# Fitting a nanobody to RuvC

How does a binder grip a surface where greasy side chains lie among polar groups and exposed backbone? It has to cover the first while offering hydrogen bonds to the rest. That is the problem at this site on the crossover junction endodeoxyribonuclease RuvC from the Parcubacteria group.

Target sequence: MHVLAIDPGFGRMGVAVLESGLAHKIPHVSYSACITTNPKDALKDRLFSIGSELERIITAHSPQVLAIEKLFFAANQKTALSVAEARGVALYEAARQGLSIFEYTPLQIKTAVTGYGGAPKQQVADMVMKLVSFAPQKKNPSSRKIGDDEFDAIAIGITHLAYLHSYRQ

Starting nanobody: EVQLVESGGGLVQAGGSLRLFCAASGFTFDDYNMAWLRQAPGKRREWVALIWYFGVTVYADSVKDRFTISRDNAKNTVSLQMNSLKPEDTAIYFCARWNVAEYDLWGQGTQVTVSS

Predicted starting complex, target first:
């Protein structure tokens, strides 16, 4: 099972590909990145860039599932709309390539990773690093600088695999 | 029947150690995440530690480095080693099964009392 996990964003979108291991083995992160766009570019070009990069990732890693964070309303409507547009591109690319799509709330993600919903963000990040393994890299494991957006994407992927495992019981 | 049964509670002096056990029966133990929670008098039940079905552990900050959760899949048990105990650790300790959405099975609890 290969899961594409996305932490939606417009200027920065976290992505990760997780592989479920054999029974009772921790998941493996085979890919993670932060897709960025230049805020000075036109909207259509930024959205096209996001979609093109997601197409490349889906083609290269052949995931069966998209796991993506649900949007929640924020006070800044302008920022929320841009994130929704980028998220829509991600949903379109996943659907176009036949992925099953699953959505998770921030509370579901935090609870699945730490066992309770009140966990601080740092505890979530620390736990993510314990819950997955990474492919050995040539020099540095993924350059050793996994950003916040990548951690968030990995957490979403862990959440999906945990729910899938629980459902199958 | 599906159940969790805790044991190992008791009275201990501050600074001491105690080991709790939880015996599981009636379900495929190896497939489930397991947790310890506790409830002090007059307080809400709080999470203490979790162990994933694949062995990874996570702890509340208040017990980190003092408590160790572990599991023995051959014996269908989860245990909590508690070291450097403090009076504020006094509580009823519950074993629970975690299905990612909720704690869907609970033991009856075992009392831990830490005297100063």
């Amino acid at each position: 099972m290969h899961v594409l996990a996305i932490d939606p964003g417009f200027g920065r979108m976290g992505v990760a590909v997780l592989e479920s291991g054999l029974a009772h083995k921790i998941p493996h992160v085979s890919y993670s990145a932060c897709i960025t766009t230049n805020p000075k570019d036109a909207l259509k070009d930024r959205l096209f860039s996001i979609g093109s990069e997601l197409e490349r990732i889906i083609t290269a890693h052949s995931p069966q599932v998209l796991a993506i964070e649900k949007l929640f309303f924020a006070a800044n409507q302008k920022t929320a709309l841009s994130v929704a547009e980028a998220r829509g591109v991600a949903l379109y690319e996943a659907a176009r390539q036949g992925l099953s799509i699953f959505e998770y709330t921030p509370l579901q993600i935090k609870t699945a990773v730490t066992g309770y919903g009140g966990a601080p963000k740092q505890q979530v990040a620390d736990m993510v690093m314990k819950l997955v393994s990474f492919a050995p890299q040539k020099k540095n494991p993924s350059s050793r600088k996994i950003g916040d957006d990548e951690f968030d994407a990995i957490a979403i992927g862990i959440t999906h695999l945990a729910y899938l495992h629980s459902y199958r019981q | 029947e599906v159940q969790l049964v805790e044991s190992g509670g008791g009275l201990v002096q501050a600074g001491g150690s105690l080991r709790l056990f939880c015996a599981a029966s009636g379900f495929t133990f190896d497939d489930y995440n397991m947790a310890w929670l506790r409830q002090a008098p007059g307080k809400r039940r709080e999470w203490v530690a979790l162990i994933w079905y694949f062995g990874v552990t996570v702890y509340a900050d208040s017990v980190k480095d003092r408590f160790t959760i572990s599991r023995d899949n051959a014996k269908n048990t989860v245990s909590l080693q508690m070291n450097s105990l403090k009076p504020e650790d006094t509580a009823i300790y519950f074993c629970a099964r975690w299905n990612v959405a909720e704690y869907d099975l609970w033991g009856q609890g075992t009392q831990v009392t830490v005297s100063s």

Residues are numbered sequentially along each chain, not by an antibody scheme. Every structure and binding outcome here is a computer prediction, not a measurement.

The target's helices present nonpolar A112, V113, M127, L131 and A162 alongside polar Q108, H165, S166 and Y167, while its loops supply H24 to P27, G115 and Y116. The nanobody meets them mainly with its three binding loops, CDR1 to CDR3. Each mutant is made from the running best, initially the starting nanobody, and compared with it.

## 1. W52I

What happens when W52I puts a branched aliphatic side chain into CDR2? Predicted affinity falls. The tryptophan lies against target A112, V113, L131 and A162, whereas the mutant cannot be placed with confidence. Isoleucine is also greasy, so this patch may want the flat face of a ring as well.

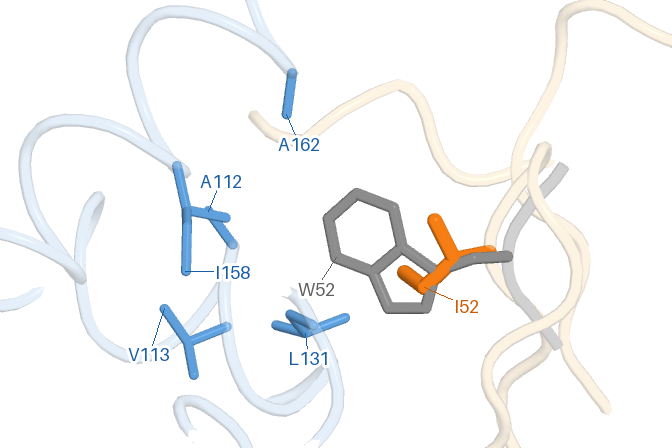
W52I beside target A112, V113, L131 and A162, with the old side chain gray, the new one orange and target residues blue. Dashes in these pictures mark polar contacts in a single prediction; a bond that most other predictions lack is treated as absent in the text.

## 2. W52S and F54Y

How does CDR2 respond to two hydroxyls, from W52S and F54Y? Predicted binding is weaker, and no reliable pose emerges. Serine removes the large ring at binder position 52, while tyrosine adds polarity where F54 meets target H24 to P27 and L131. Either could disturb nonpolar contact.

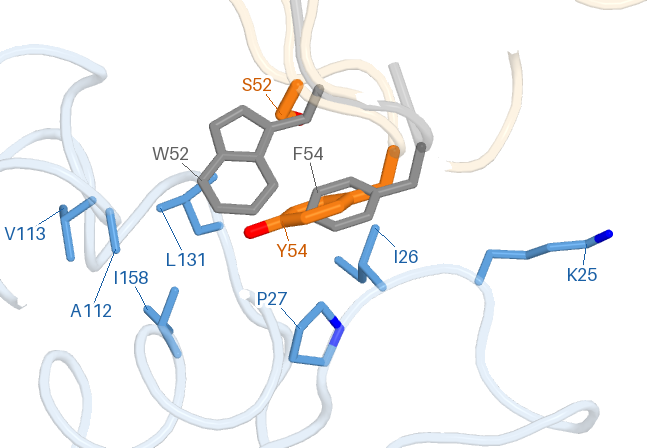
W52S and F54Y with target K25, I26, P27, A112, V113 and L131.

## 3. F54Y, V56I and V58P

What if F54Y comes with V56I and V58P instead? The trio lowers predicted affinity and leaves the binding geometry uncertain. In the running best, V56 touches target K130 and L131, and V58 touches target M127. Proline restricts the backbone and removes an amide hydrogen, which might distort CDR2, but its share cannot be separated.

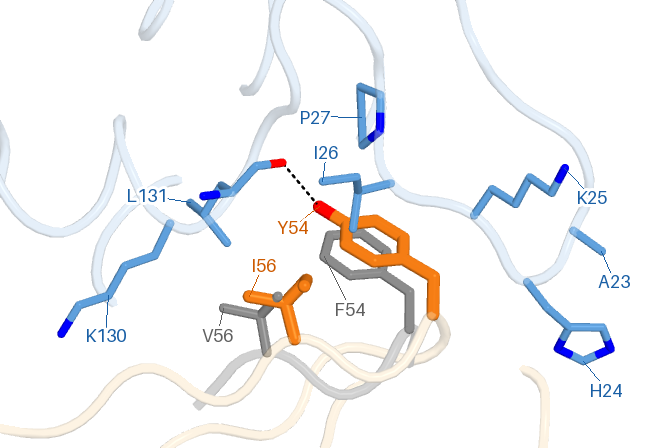
F54Y and V56I near target H24 to P27, K130 and L131.

## 4. D30H and W52L

Where does D30H in CDR1 lead when paired with W52L? To weaker predicted binding, with no dependable pose. Binder D30 hydrogen-bonds to target H24 through backbone, a bond that histidine could in principle keep. Leucine, like isoleucine, lacks a ring, making position 52 the likelier suspect.

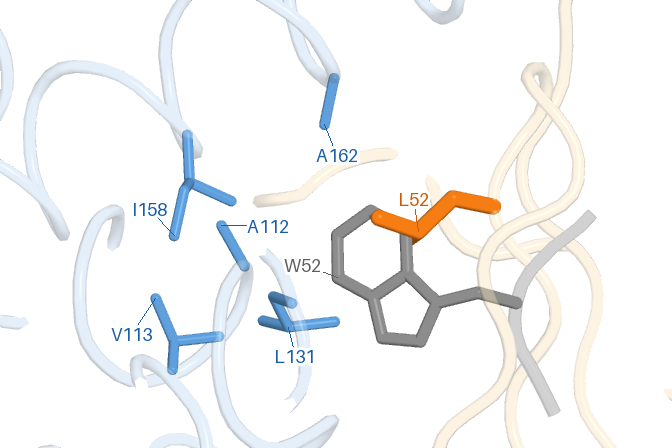
W52L among target A112, V113, L131, I158 and A162.

## 5. W52F, T57A and V100I

Suppose W52F and T57A in CDR2 accompany V100I in CDR3: what follows? Predicted affinity drops. Binder T57 only grazes target M127 and K130, while binder V100 rests against target A112, A162 and Y163. Phenylalanine keeps a ring at position 52, but with three mutations and no trustworthy structure, we cannot assign the loss.

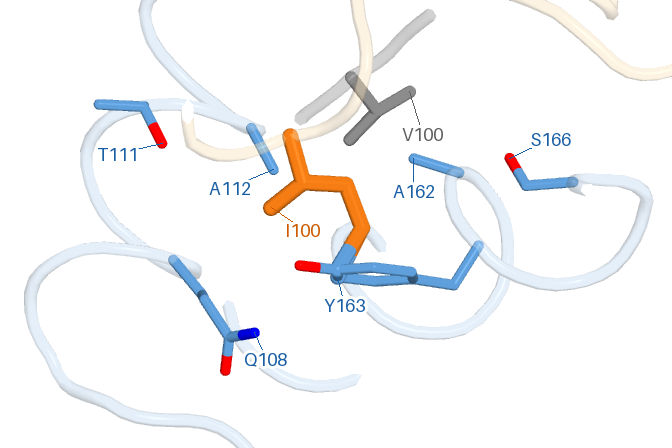
V100I with target Q108, T111, A112, A162, Y163 and S166.

## 6. V100I

What does V100I do alone? Predicted binding is again weaker. Valine's contacts with target A112, A162 and Y163 give way to an unresolved interface, so the extra carbon seems poorly accommodated in CDR3 as it stands. This mutation could account for the previous result without help from the other two.

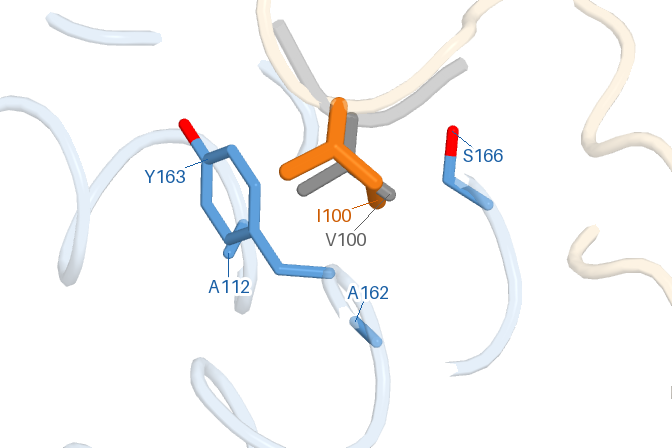
V100I beside target A112, A162, Y163 and S166.

## 7. Y53T

How does shrinking a CDR2 side chain with Y53T play out? It reduces predicted affinity. The tyrosine leans on target H24 and H165, and the mutant has no settled placement. Threonine keeps a hydroxyl but probably lacks the reach and flat surface to engage both histidines.

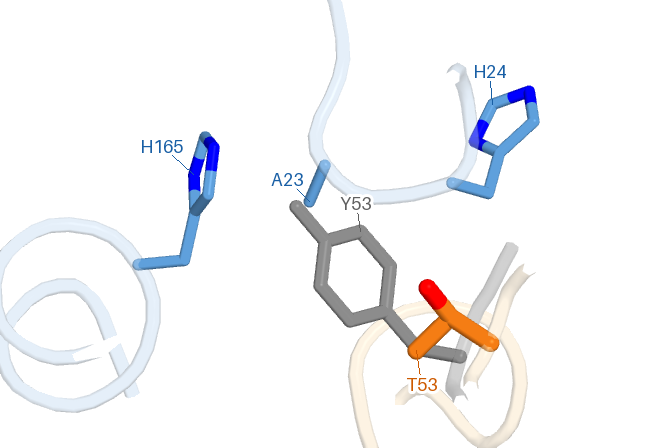
Y53T near target A23, H24 and H165.

## 8. A101D

What comes of adding a negative charge to CDR3 with A101D? Predicted binding weakens. The alanine only brushes target Y163, and the aspartate cannot be located reliably. A carboxylate is costly to pull out of water, and perhaps it finds no compensating partner in this version of the loop.

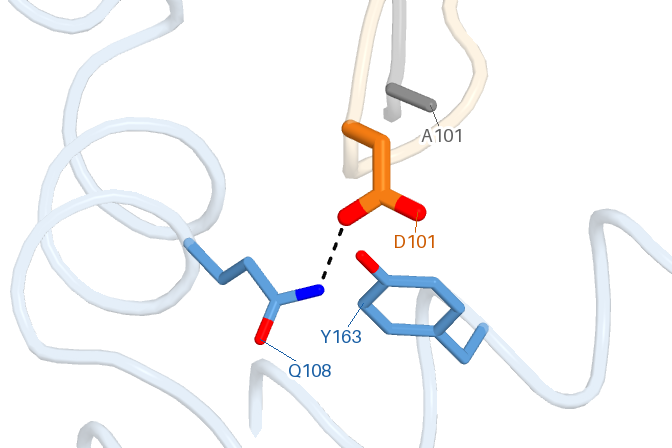
A101D with target Q108 and Y163.

## 9. D31F and V58I

Which way does the added hydrophobic bulk of D31F and V58I move things? Predicted affinity goes down, and the pose becomes uncertain. In CDR1, D31 has a backbone hydrogen bond to target H165 and touches target Q169, polar company that may suit phenylalanine poorly. Isoleucine could also crowd target M127.

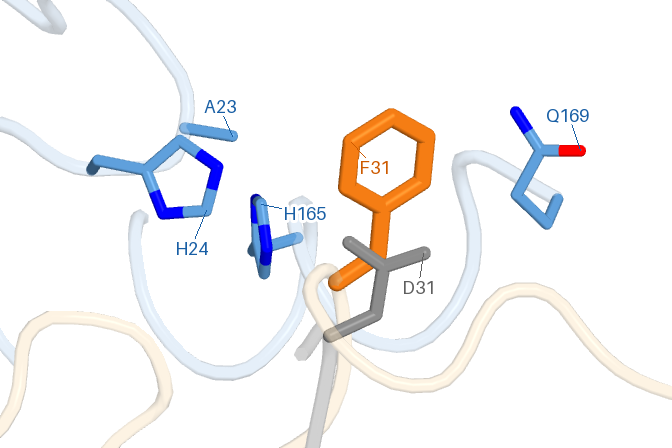
D31F beside target A23, H24, H165 and Q169.

## 10. Y53K and Y103T

What happens when Y53K and Y103T replace two tyrosines at once? The mutant is predicted to bind more weakly, without a convincing pose. Binder Y53 contacts target H24 and H165, while Y103 in CDR3 hydrogen-bonds to the backbone of target G115. Lysine offers no ring and threonine is much shorter, so both contacts may suffer.

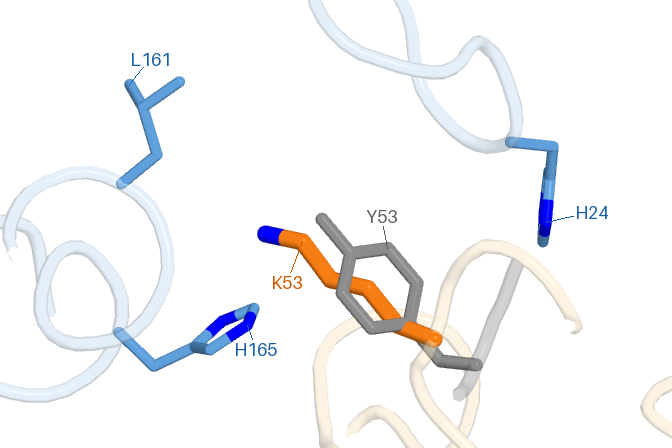
Y53K with target H24, L161 and H165.

## 11. L50F and V58I

How does CDR2 take the larger side chains of L50F and V58I? Predicted affinity declines. Binder L50 lightly touches target T114 and G115, and binder V58 sits against target M127. Crowding is conceivable, but the mutant's structure is too uncertain to show it.

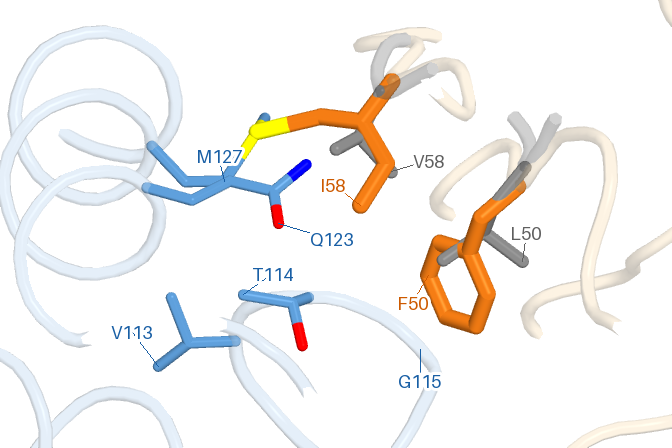
L50F and V58I near target T114, G115, Q123 and M127.

## 12. L50D, Y53K and V56I

And what of two new charges, L50D and Y53K, together with V56I? Weaker predicted binding results, so the starting nanobody is still the running best. No clear pose is found. Aspartate might be stranded near target T114 and G115, lysine gives up the ring against the target histidines, and isoleucine adds bulk by target L131.

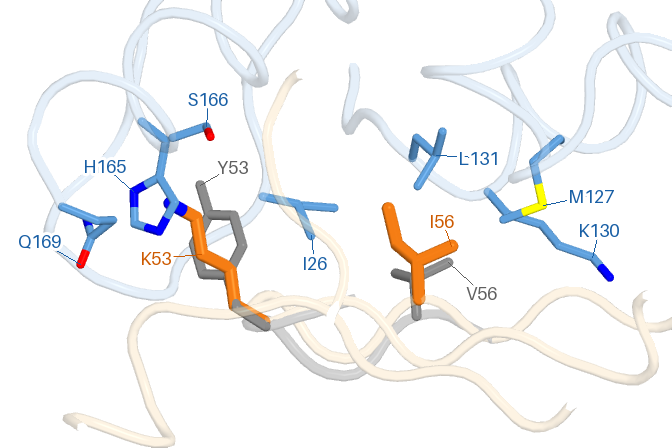
V56I and Y53K, laid onto the earlier design's pose, with target I26, M127, K130, L131 and H165.

## 13. E102G

What if E102G removes a CDR3 side chain altogether? Predicted affinity rises, and this mutant becomes the running best. The glutamate has no consistent target contact, and glycine merely skims target T111, so local contacts explain little.

The changes appear elsewhere. Binder Y32 now touches target S166 and hydrogen-bonds to its backbone, and binder W52 bonds to the backbone of target A112. Meanwhile binder D30 and D31 lose their backbone bonds to target H24 and H165, and D31 leaves target Q169. Glycine's flexibility, or the removal of a charge, may let the nanobody settle differently.

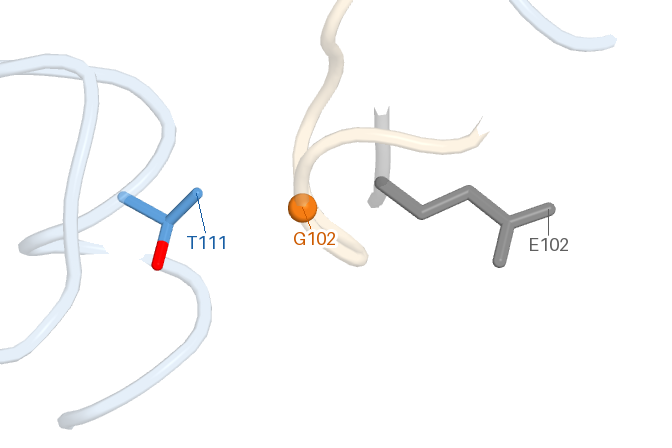
E102G beside target T111.

## 14. V100I and A101D

With G102 in place, what do V100I and A101D do together? Predicted binding is far stronger, and both are carried forward. In the running best, V100 contacts target T159 and Y163; isoleucine keeps these and reaches target Y104 and Q108. Where alanine hardly meets target Y167, aspartate hydrogen-bonds to both Q108 and Y167. Binder Y53 also gains contact with target A162, while binder Y103 rests less closely against target G115.

Each mutation lowers predicted affinity alone in the starting nanobody. The neighboring glycine may now let both side chains find partners, or they may need each other; these mutants cannot tell us which.

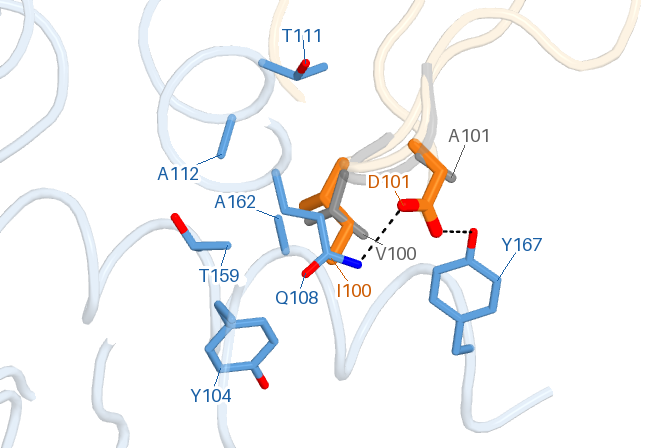
V100I and A101D with target Y104, Q108, T159 and Y167.

## 15. F29V, D30S and W52F

What should we expect from F29V and D30S in CDR1, combined with W52F? Predicted affinity climbs, and all three join the running best. Binder position 29 has no lasting target contact before or after, and S30 makes only a glancing new one with target H24. Binder F52 retains the contacts that tryptophan now has with target M127 and L131, but cannot make its bond to the A112 backbone.

Framework W47 gains a hydrogen bond to the backbone of target T114, while binder D31 and Y32 each lose one, to target H165 and S166 respectively. A smaller ring appears sufficient at position 52, though no single mutation can take the credit.

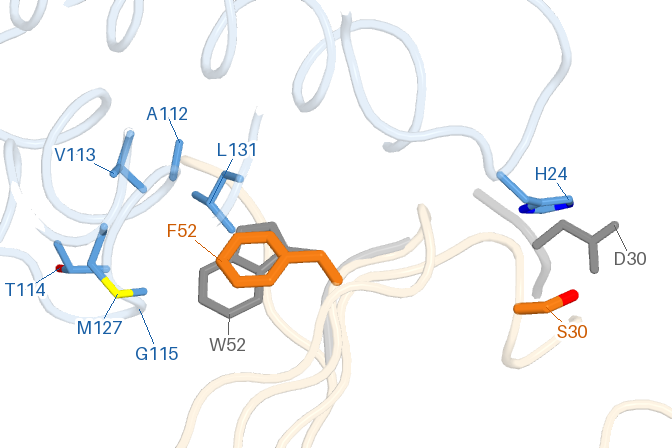
W52F and D30S near target H24, A112, T114, M127 and L131.

## 16. Y103I

How does CDR3 fare with Y103I? Predicted affinity falls sharply, and the mutation is dropped. Tyrosine hydrogen-bonds to the backbone of target G115, whereas isoleucine holds no steady contact. Binder W47 also trades its bond to target T114 for contact with Y116, and binder Y53 leaves target A162. The tyrosine's bond plausibly helps position the wider interface.

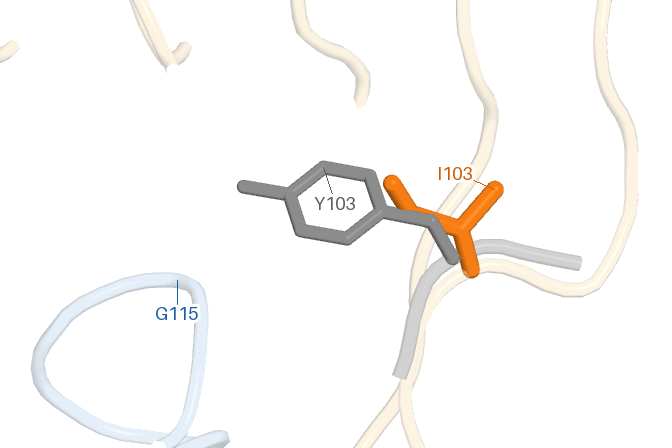
Y103I beside target G115.

## 17. F52Y

What difference does the single hydroxyl of F52Y make? Predicted binding is much weaker, so phenylalanine stays. Its ring lies against target M127 and L131, while the tyrosine mutant yields no credible pose. The hydroxyl may clash or be buried without a partner, unlike tryptophan's differently placed NH, which can reach the backbone of target A112.

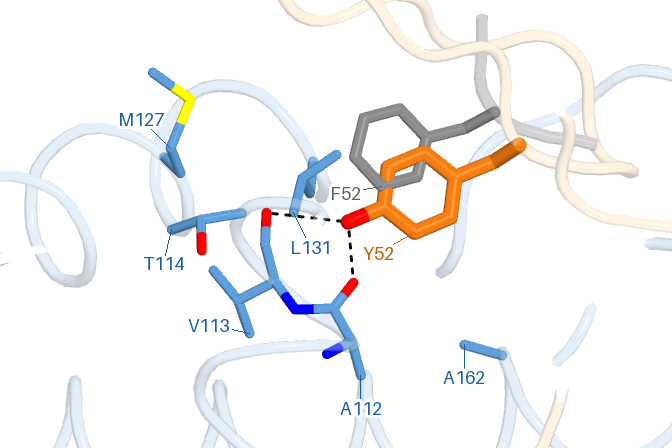
F52Y among target A112, V113, T114, M127, L131 and A162.

## What does this target want?

The overall best is mutant 15, which carries F29V, D30S, W52F, V100I, A101D and E102G. Its interface is confidently modelled, and its predicted binding is far stronger than the starting nanobody's.

Final sequence: EVQLVESGGGLVQAGGSLRLFCAASGFTVSDYNMAWLRQAPGKRREWVALIFYFGVTVYADSVKDRFTISRDNAKNTVSLQMNSLKPEDTAIYFCARWNIDGYDLWGQGTQVTVSS

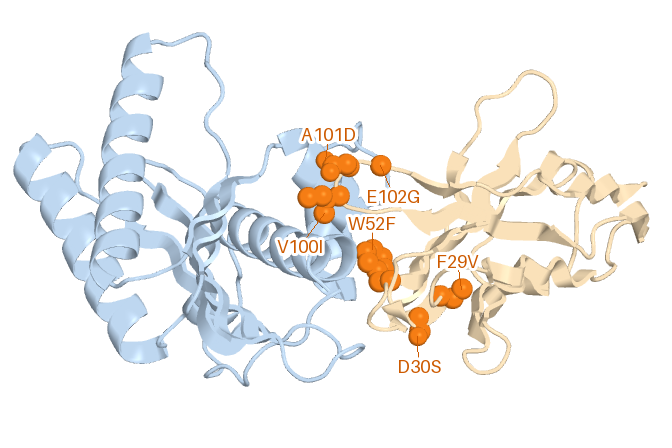
The final complex, with the target pale blue, the binder pale orange and side chains that differ from the start as orange spheres.

In CDR2, the predictions favor aromatic rings: F52 against target M127 and L131, Y53 against target A162 and H165, and F54 along the target loop from H24 to P27. Binder V56 and V58 complete this nonpolar cover, although positions 54, 56 and 58 are varied only in combinations.

In CDR3, they favor a hydrophobic I100 reaching from target Y104 to Y163, a hydrogen-bond acceptor at D101 for target Q108 and Y167, and glycine at 102, best treated as a set. Binder W98 covers target A112 and G115, and binder N99 bonds to target Y167. The target's backbone at G115 and T114 takes hydrogen bonds from binder Y103 and W47.

The predictions argue against aliphatic residues or tyrosine at binder position 52, against giving up the tyrosines at 53 and 103, and against introducing I100 or D101 singly into the original loop.